Side-chain preferences of an antibody Fv against a UBX domain-containing protein

The target was a UBX domain-containing protein from Gemmatimonadota, possibly a single domain of it. Its site consisted mainly of loops, one near the N-terminus and another midway along the chain, with neighbouring helix and strand residues.

Target sequence: MATQEPSILKKLLFRYDGAADSEKVKFTSAGGQDWQASLCLHSGTNPQSPRLLVMFRNRTRPKDPQRYTLVPPGYSKVPSEAAKQLSEDDLQKLLASSVEV

Starting Fv: VH: QVQLVESGGGVVRPGRSLRLSCAASGFTFSNYDFNWVRQAPGKGLEWVAYIDYIWGNEYYRDSVKGRFTISRDDSKNTLYLQMNSLRTEDTAVYYCAREIVRDPETGELQLAMDVWGLGTTVTVSS VL: DIVMTQSPLSLSVTPGEPASISCRSSQSVQFDETNSLLDWYLQKPGHSPQLLIYLYSKRASGVPDRFSGSGSGTEYTLKISRVEAEDVGVYYCMQNLQIPWTFGQGTKLEIK

Modelled complex:
């Protein structure tokens, strides 16, 4: 069996893709659990058209798989500014439509 | 050889502070999550705090939140627990414990505290 | 908080005989359709805890196959098929699904 470093396994388990320059926002889900949203600008394969991505981690259940979605148009592409523009209700709606990693 | 060794325990009066250290060896410290777990004399195990390696997110039991701070220094392979405003009910042996995602031999998911330290004793008394 | 309740709290066993320890959670500790985040730890006298069982049924490295875990939902069991003298100590179940992580009260196993 190929040996994997624990950090690589942890990242694969949660599908976390390196949000070192991300902006974190804590909020409460509609179901009353504590969550963290991590906003980052993701270039993908087209650096001229980057996307604002939000990654969700359930802080009440931190071992659950992370979730993600793209933030719709109308928000800043600067993570710290977008974080100020997103309300708790906005984050709850994005979480509800997010995809498991 | 994988090893965790706690230090920094002692006898202090209520309201004082202590800083516990957990020195790690034999593995790549920066790739793991860590917990502090305590055991009061004659009592069972009680979880205290958890820190992840990816985000550095910290989690605490309610009774220590605001008083205790878990932290890590990856350059020194050391986990810390800063304990402020100590109370008599904080008296316990404190263990650090490594959390592993997958068994390196089988590749199976584990998500458990696979290596524990020897413990360091904290006594808070008047 | 998820409350973990063990029974019995004390167990005296003749060497070579089986032992069974129950752990009940106040709410489900199932992580997905097939796995539960329910661990078993043994603390031998004078020692630190050690992992025995993870994901409710998987044996940790080096743990003899006489130890087995089973259960689902809110009910979990640790079984020792043939108790040996080295098995003496306190057994704890623990859930690590939901913060705060919580342990059962412990079950002290002694040799009769």
């Amino acid at each position: 069996m190929a040996t994997q470093e624990p950090s690589i396994l942890k990242k694969l388990l949660f599908r976390y893709d390196g949000a070192a320059d991300s902006e974190k926002v804590k909020f409460t889900s509609a179901g009353g659990q504590d969550w963290q949203a991590s906003l980052c600008l993701h270039s993908g394969t087209n650096p001229q058209s980057p996307r604002l991505l939000v990654m969700f981690r359930n802080r009440t259940r931190p071992k659950d798989p992370q979730r993600y979605t793209l933030v719709p148009p109308g928000y800043s592409k600067v993570p710290s500014e977008a974080a100020k523009q997103l309300s708790e209700d906005d984050l709850q709606k994005l979480l509800a439509s997010s995809v498991e990693v | 050889q994988v090893q965790l060794v706690e230090s920094g325990g002692g006898v202090v009066r209520p309201g004082r502070s202590l800083r516990l250290s957990c020195a790690a060896s034999g593995f790549t410290f920066s790739n793991y999550d860590f917990n502090w777990v305590r055991q009061a004399p004659g009592k069972g195990l009680e979880w205290v705090a958890y820190i992840d390696y990816i985000w550095g997110n910290e989690y605490y039991r309610d009774s220590v939140k605001g008083r205790f701070t878990i932290s890590r220094d990856d350059s020194k392979n050391t986990l810390y627990l800063q304990m402020n405003s100590l109370r008599t009910e904080d008296t316990a042996v404190y263990y650090c414990a490594r959390e592993i995602v997958r068994d390196p031999e089988t590749g199976e998911l584990q998500l458990a505290m696979d290596v524990w330290g020897l413990g360091t004793t904290v006594t808070v008394s008047s | 908080d998820i409350v973990m309740t063990q029974s019995p709290l004390s167990l005296s066993v003749t060497p070579g005989e089986p032992a069974s320890i129950s752990c009940r959670s106040s709410q489900s500790v199932q992580f997905d359709e097939t796995n539960s985040l329910l661990d078993w730890y043994l603390q031998k006298p004078g020692h630190s805890p050690q992992l025995l069982i993870y994901l409710y049924s998987k044996r940790a490295s080096g743990v003899p196959d006489r130890f087995s875990g089973s259960g689902s939902g809110t009910e979990y069991t640790l079984k020792i098929s043939r108790v040996e003298a080295e098995d003496v100590g306190v057994y704890y179940c623990m859930q690590n699904l939901q913060i705060p992580w919580t342990f059962g009260q412990g079950t002290k196993l002694e040799i009769k």

All structures, and every gain, loss or lack of change described here, were computed rather than measured. Binder residues are marked VH or VL, and numbering is sequential along each chain. At the start, VH Y50, VH Y59, VL I99 and VL W101 lay against target P62, while VH D52 and VH E99 formed salt bridges with target R57 and K63, respectively. Each design was made from the best design so far, and only improvements were carried forward.

Under VH Y32V and VL W101K, predicted affinity fell sharply. VH Y32 had made no stable contact, whereas VL W101 had covered target P62 and K63. No reliable complex was obtained, but placing a lysine beside K63 plausibly exchanged packing for repulsion.

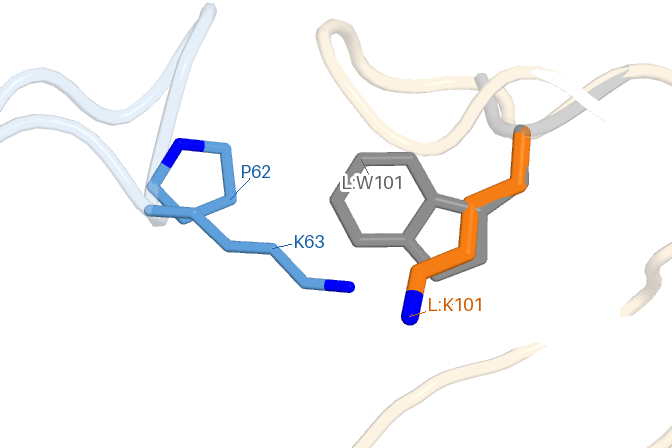
VL W101K laid onto the earlier pose, with the old side chain gray, the new one orange and target P62 and K63 blue. Only one of the repeated predictions is pictured each time, with dashes for its possible hydrogen bonds; the text goes by what most predictions agree on, which may be fewer bonds.

With VH Y32F, VH Y59V and VL F31Y in place, modelled binding was weaker than for the starting Fv. VH Y59 had rested on target R59 and P62, and VL F31 on target K63 and D64. Valine may have been too short to replace the tyrosine ring, although the binder could not be placed with confidence.

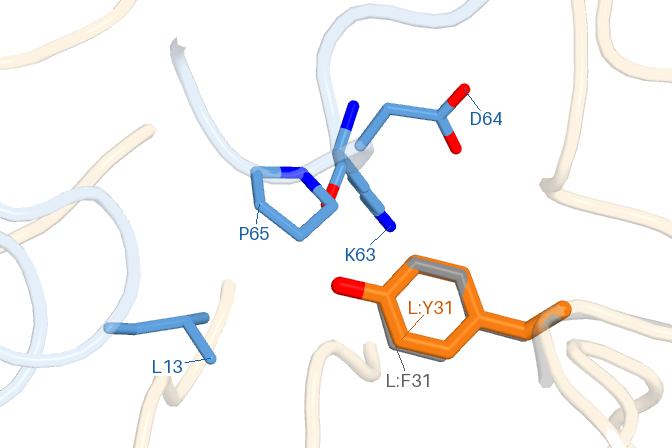
VL F31Y laid onto the earlier pose, near target K63, D64 and P65.

Under VH V101T, interaction with the target was predicted to be favoured, and the edit was kept. Valine at this CDR-H3 position had no persistent contact, and threonine only grazed target Q4. A hydroxyl may suit these polar surroundings, but so slight a contact does not explain the gain.

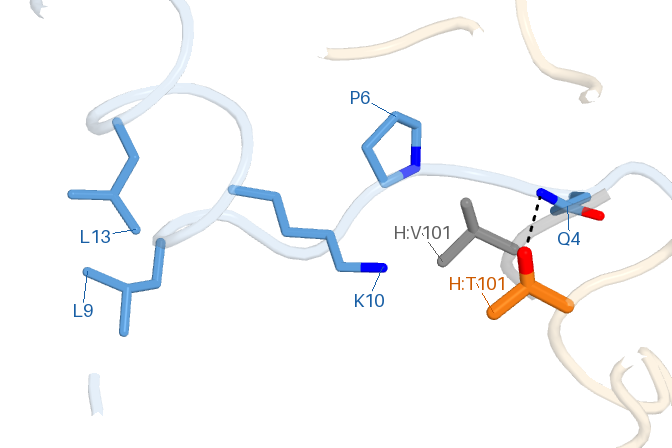
VH V101T with target Q4, P6 and K10.

The affinity of the design with VH Y32Q, VH Y59W and VL I99W was estimated to be lower than that of the best design so far. VH Q32 gave up the tyrosine's packing on target Q4. VL W99 kept the backbone hydrogen bond with target T60 but lost contact with P62. These losses may have outweighed the new contacts of VH W59 with target R57 and the R59 backbone.

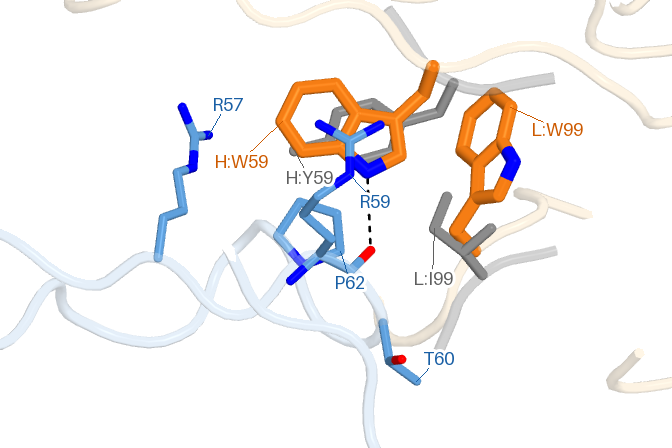
VH Y59W and VL I99W with target R57, R59, T60 and P62.

When VH W55D and VH L111E were assessed, computed binding was stronger, and both were retained. In CDR-H2, VH W55 had lain against target D17, R57 and Q66. The aspartate instead formed a salt bridge with R57 and hydrogen bonds with target Q36 and, through its backbone, K24. VH E111 added a salt bridge to the existing packing on target K63. Both acids complemented basic residues, so neither could be credited alone.

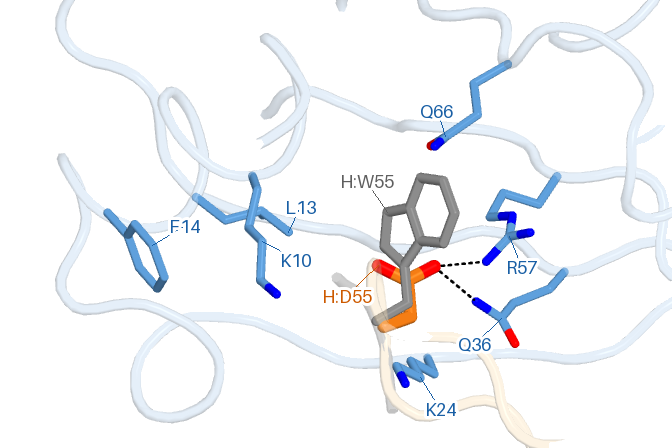
VH W55D with target K24, Q36, R57 and Q66.

Under VH N31L and VH E58F, expected affinity went down. VH N31 had hydrogen-bonded to the backbone of target Q4, which a leucine side chain cannot do, and VH L31 merely brushed target E5. VH F58 preserved its backbone bond to target R59, making the leucine the more visible suspect.

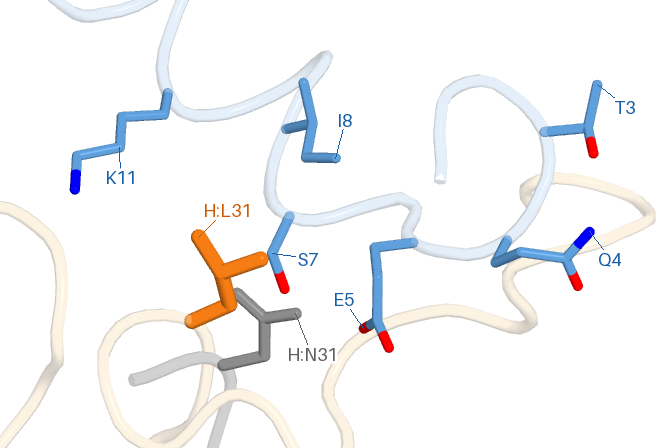
VH N31L with target T3, Q4 and E5.

With VH E111F in place, predicted binding was about the same as for the best design so far, and glutamate stayed. Phenylalanine lost the salt bridge to target K63 but still lay against that lysine. Covering its aliphatic stem apparently served as well here as pairing with its charge.

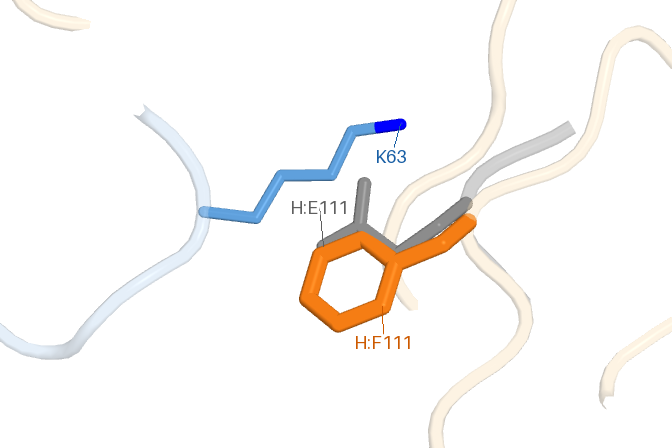
VH E111F with target K63.

Under VH Y53T, VH Y59R and VL W101G, interaction was predicted to be strongly disfavoured. VH Y53 had hydrogen-bonded to the backbone of target E5, and the other two rings had flanked target P62. No dependable pose emerged, so the likely causes, lost aromatic packing and an arginine close to target R59, remained inferences.

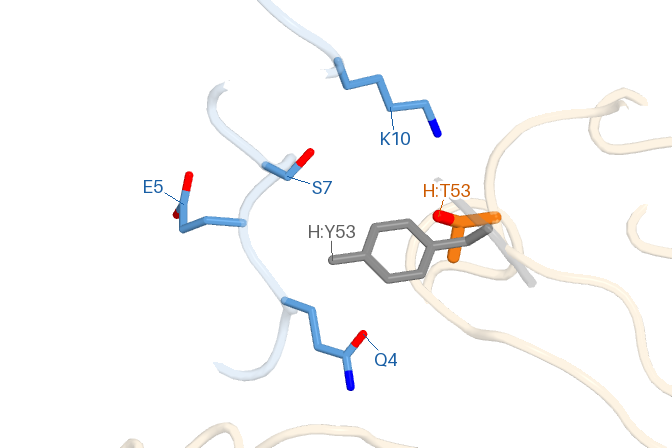
VH Y53T laid onto the earlier pose, near target Q4, E5, S7 and K10.

For VH D52Y, VH P104L and VL N96R, affinity was estimated to be lower. VH Y52 replaced the salt bridge to target R57 with a hydrogen bond and packing, and VL R96 brought a positive charge close to target K63. The binder shifted, with VH L104 meeting target F14 where proline had met A2. Poorer charge matching was a plausible cause.

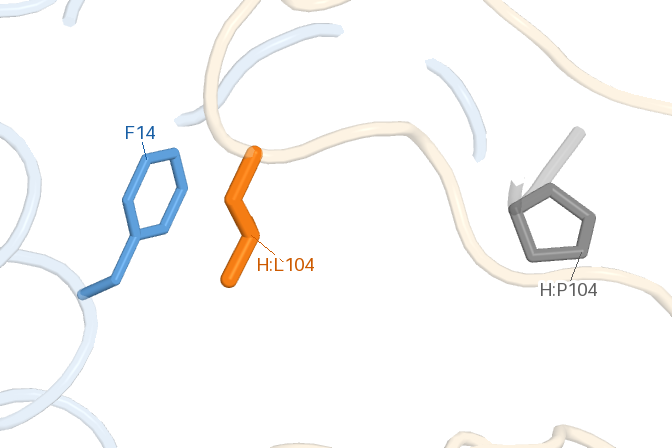
VH P104L beside target F14, with the old binder laid onto the new pose.

The design assessed next carried VH S30K and VH P104Q, and its modelled binding was on par with the best design so far. VH position 30 had no lasting contact with either side chain. VH Q104 traded target A2 for packing along E5, P6 and S7 and a hydrogen bond to the I8 backbone. This broader contact brought no evident benefit, and neither edit was kept.

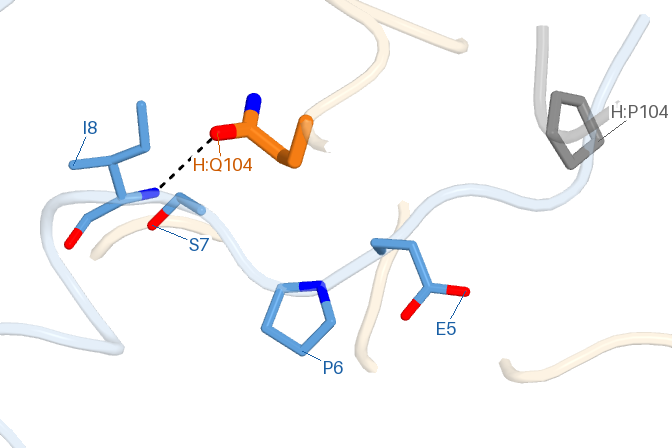
VH P104Q beside target E5, P6, S7 and I8, with the old binder laid onto the new pose.

Under VH E111Y and VL N96D, predicted affinity held steady, and the pair was not retained. VH Y111 kept the packing on target K63 without the salt bridge, while VL D96 formed one where asparagine had scarcely reached. Moving the acid between chains seemed to be an even exchange.

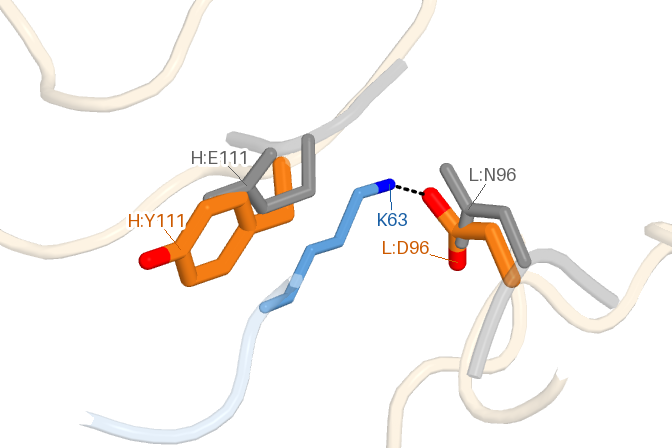
VH E111Y and VL N96D with target K63.

With VH I54D, VH I100P and VL Q98N in place, computed binding was stronger, and this became the best design so far. VH I54 had only skimmed target K10 and R57, whereas aspartate formed salt bridges with both, although VH D55 lost its own bridge to R57. VH position 100 stayed marginal to target Q4, and VL N98 loosened the contact with target T60. The new acid offered the clearest explanation, but it was not tested alone.

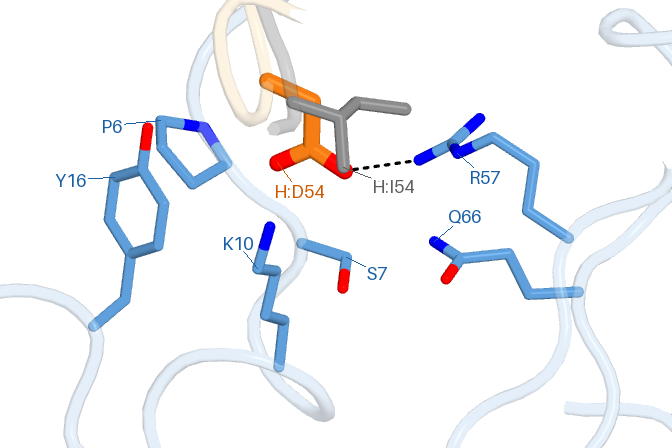
VH I54D with target S7, K10, R57 and Q66.

Under VH D54H and VH E99W, the modelled interaction was heavily disfavoured. VH H54 no longer engaged target K10 or R57, and VH W99 lay against target K63 without the former salt bridge. The pose also moved. Removing acids from separate parts of the site probably left too much positive charge unmatched.

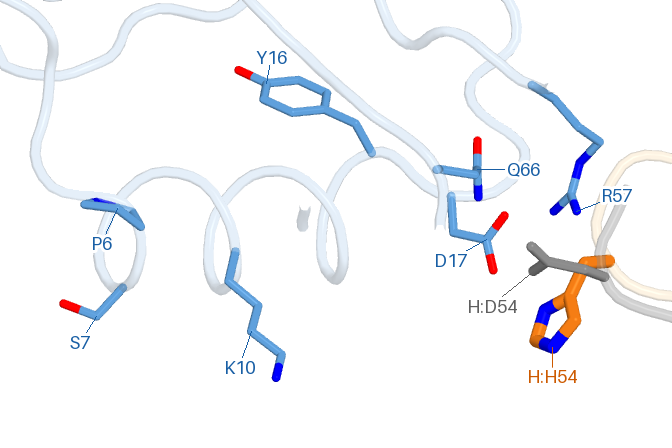
VH D54H with target K10, R57 and Q66.

The affinity of the design with VH Y53R, VH D54I and VH D55E was estimated to be lower. VH R53 lost the hydrogen bond to the backbone of target E5, and VH I54 lost the bridges to target K10 and R57. VH E55 paired with target K24 and R57, whereas VH D55 had paired with K10. The loop thus became less acidic and released K10, which may explain the decline.

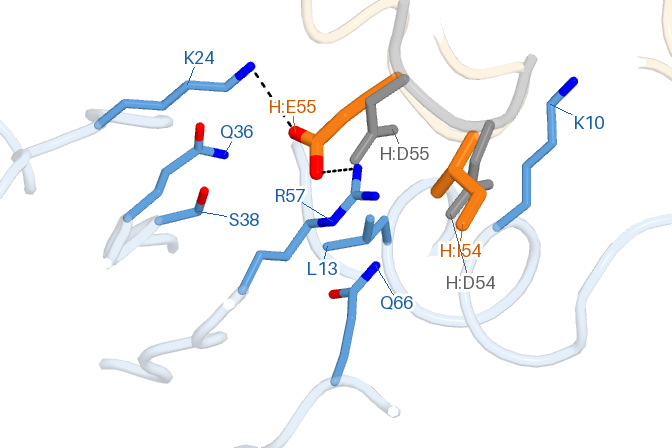
VH D55E and VH D54I with target K10, K24 and R57.

When VH Y59N and VL N96P were assessed, predicted binding was far weaker. VH N59 hardly reached target R59 and no longer covered P62, while VL P96 exchanged packing on target K63 for a backbone hydrogen bond. The result was consistent with a need for the tyrosine ring, although proline may also have strained CDR-L3.

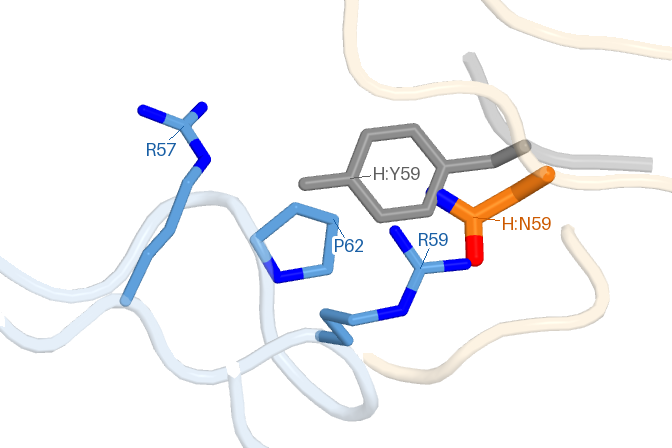
VH Y59N with target R57, R59 and P62.

Under VH N31D and VH D55F, computed affinity dropped. VH D31 sat against target Q4 as asparagine had. VH F55 gave up the salt bridge with target K10 and lay across L9, K10 and L13, suggesting that hydrophobic contact did not repay the lost charge pair.

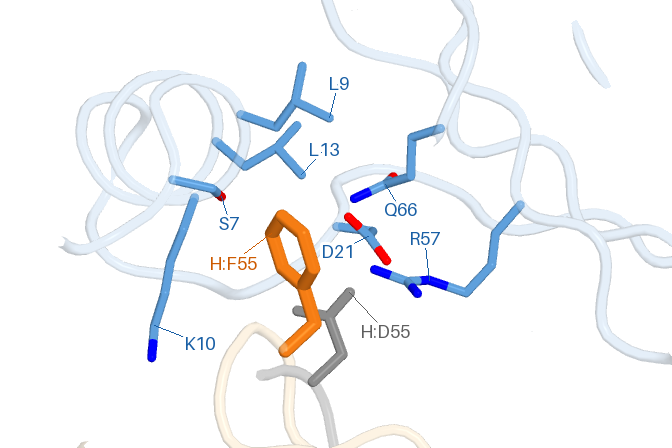
VH D55F with target L9, K10 and L13.

With VL F31Y in place, expected binding was about the same, and phenylalanine stayed. Tyrosine preserved the packing on target K63 and added a hydrogen bond to its backbone, while VL N96 lost its packing there. This suggested that the earlier design containing VL F31Y had suffered from its VH edits, although the background differed.

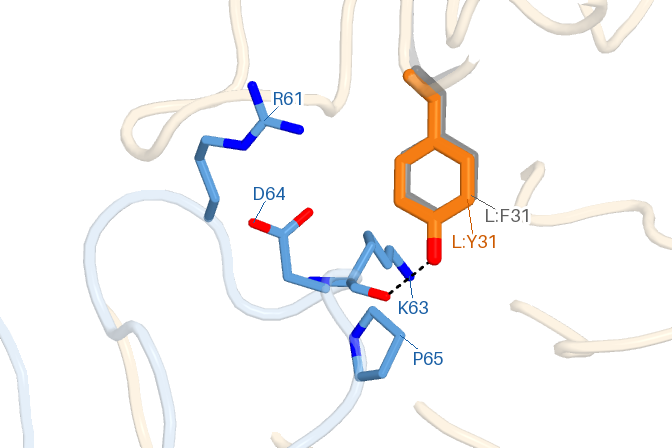
VL F31Y with target R61, K63, D64 and P65.

The best design overall carried VH I54D, W55D, I100P, V101T and L111E, together with VL Q98N. It was predicted to bind far better than the starting Fv, and its interface was modelled with moderate confidence.

Final Fv: VH: QVQLVESGGGVVRPGRSLRLSCAASGFTFSNYDFNWVRQAPGKGLEWVAYIDYDDGNEYYRDSVKGRFTISRDDSKNTLYLQMNSLRTEDTAVYYCAREPTRDPETGELQEAMDVWGLGTTVTVSS VL: DIVMTQSPLSLSVTPGEPASISCRSSQSVQFDETNSLLDWYLQKPGHSPQLLIYLYSKRASGVPDRFSGSGSGTEYTLKISRVEAEDVGVYYCMQNLNIPWTFGQGTKLEIK

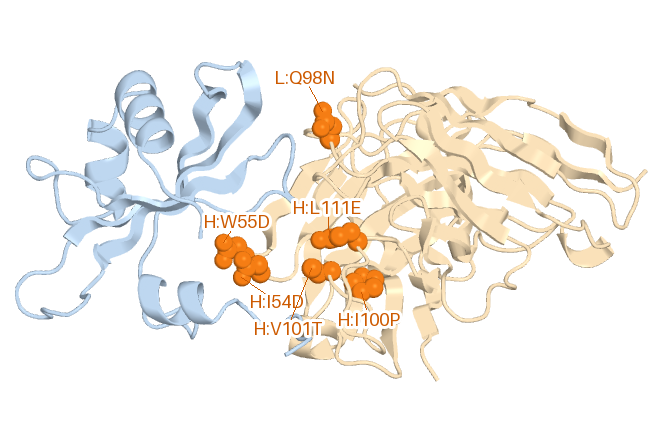
The final complex, with the target pale blue, the binder pale orange and side chains that differ from the start as orange spheres.

Taken together, the predictions favoured acids facing the target's basic residues: aspartates at VH 54 and 55 near target K10 and R57, and glutamate at VH 99 against target K63. They also favoured keeping VH Y59 and VL W101 around target P62, with VL I99 packed alongside and bonded to the T60 backbone, and keeping the polar contact of VH Y53 with target E5. Most of these preferences rested on combined edits. There was more latitude at VH 111, where glutamate or an aromatic ring covered target K63, and at VL 31, which accepted phenylalanine or tyrosine. The changes predicted to be worth avoiding were replacing the rings around target P62, removing acids from VH 52, 54, 55 or 99, and placing lysine or arginine beside target K63.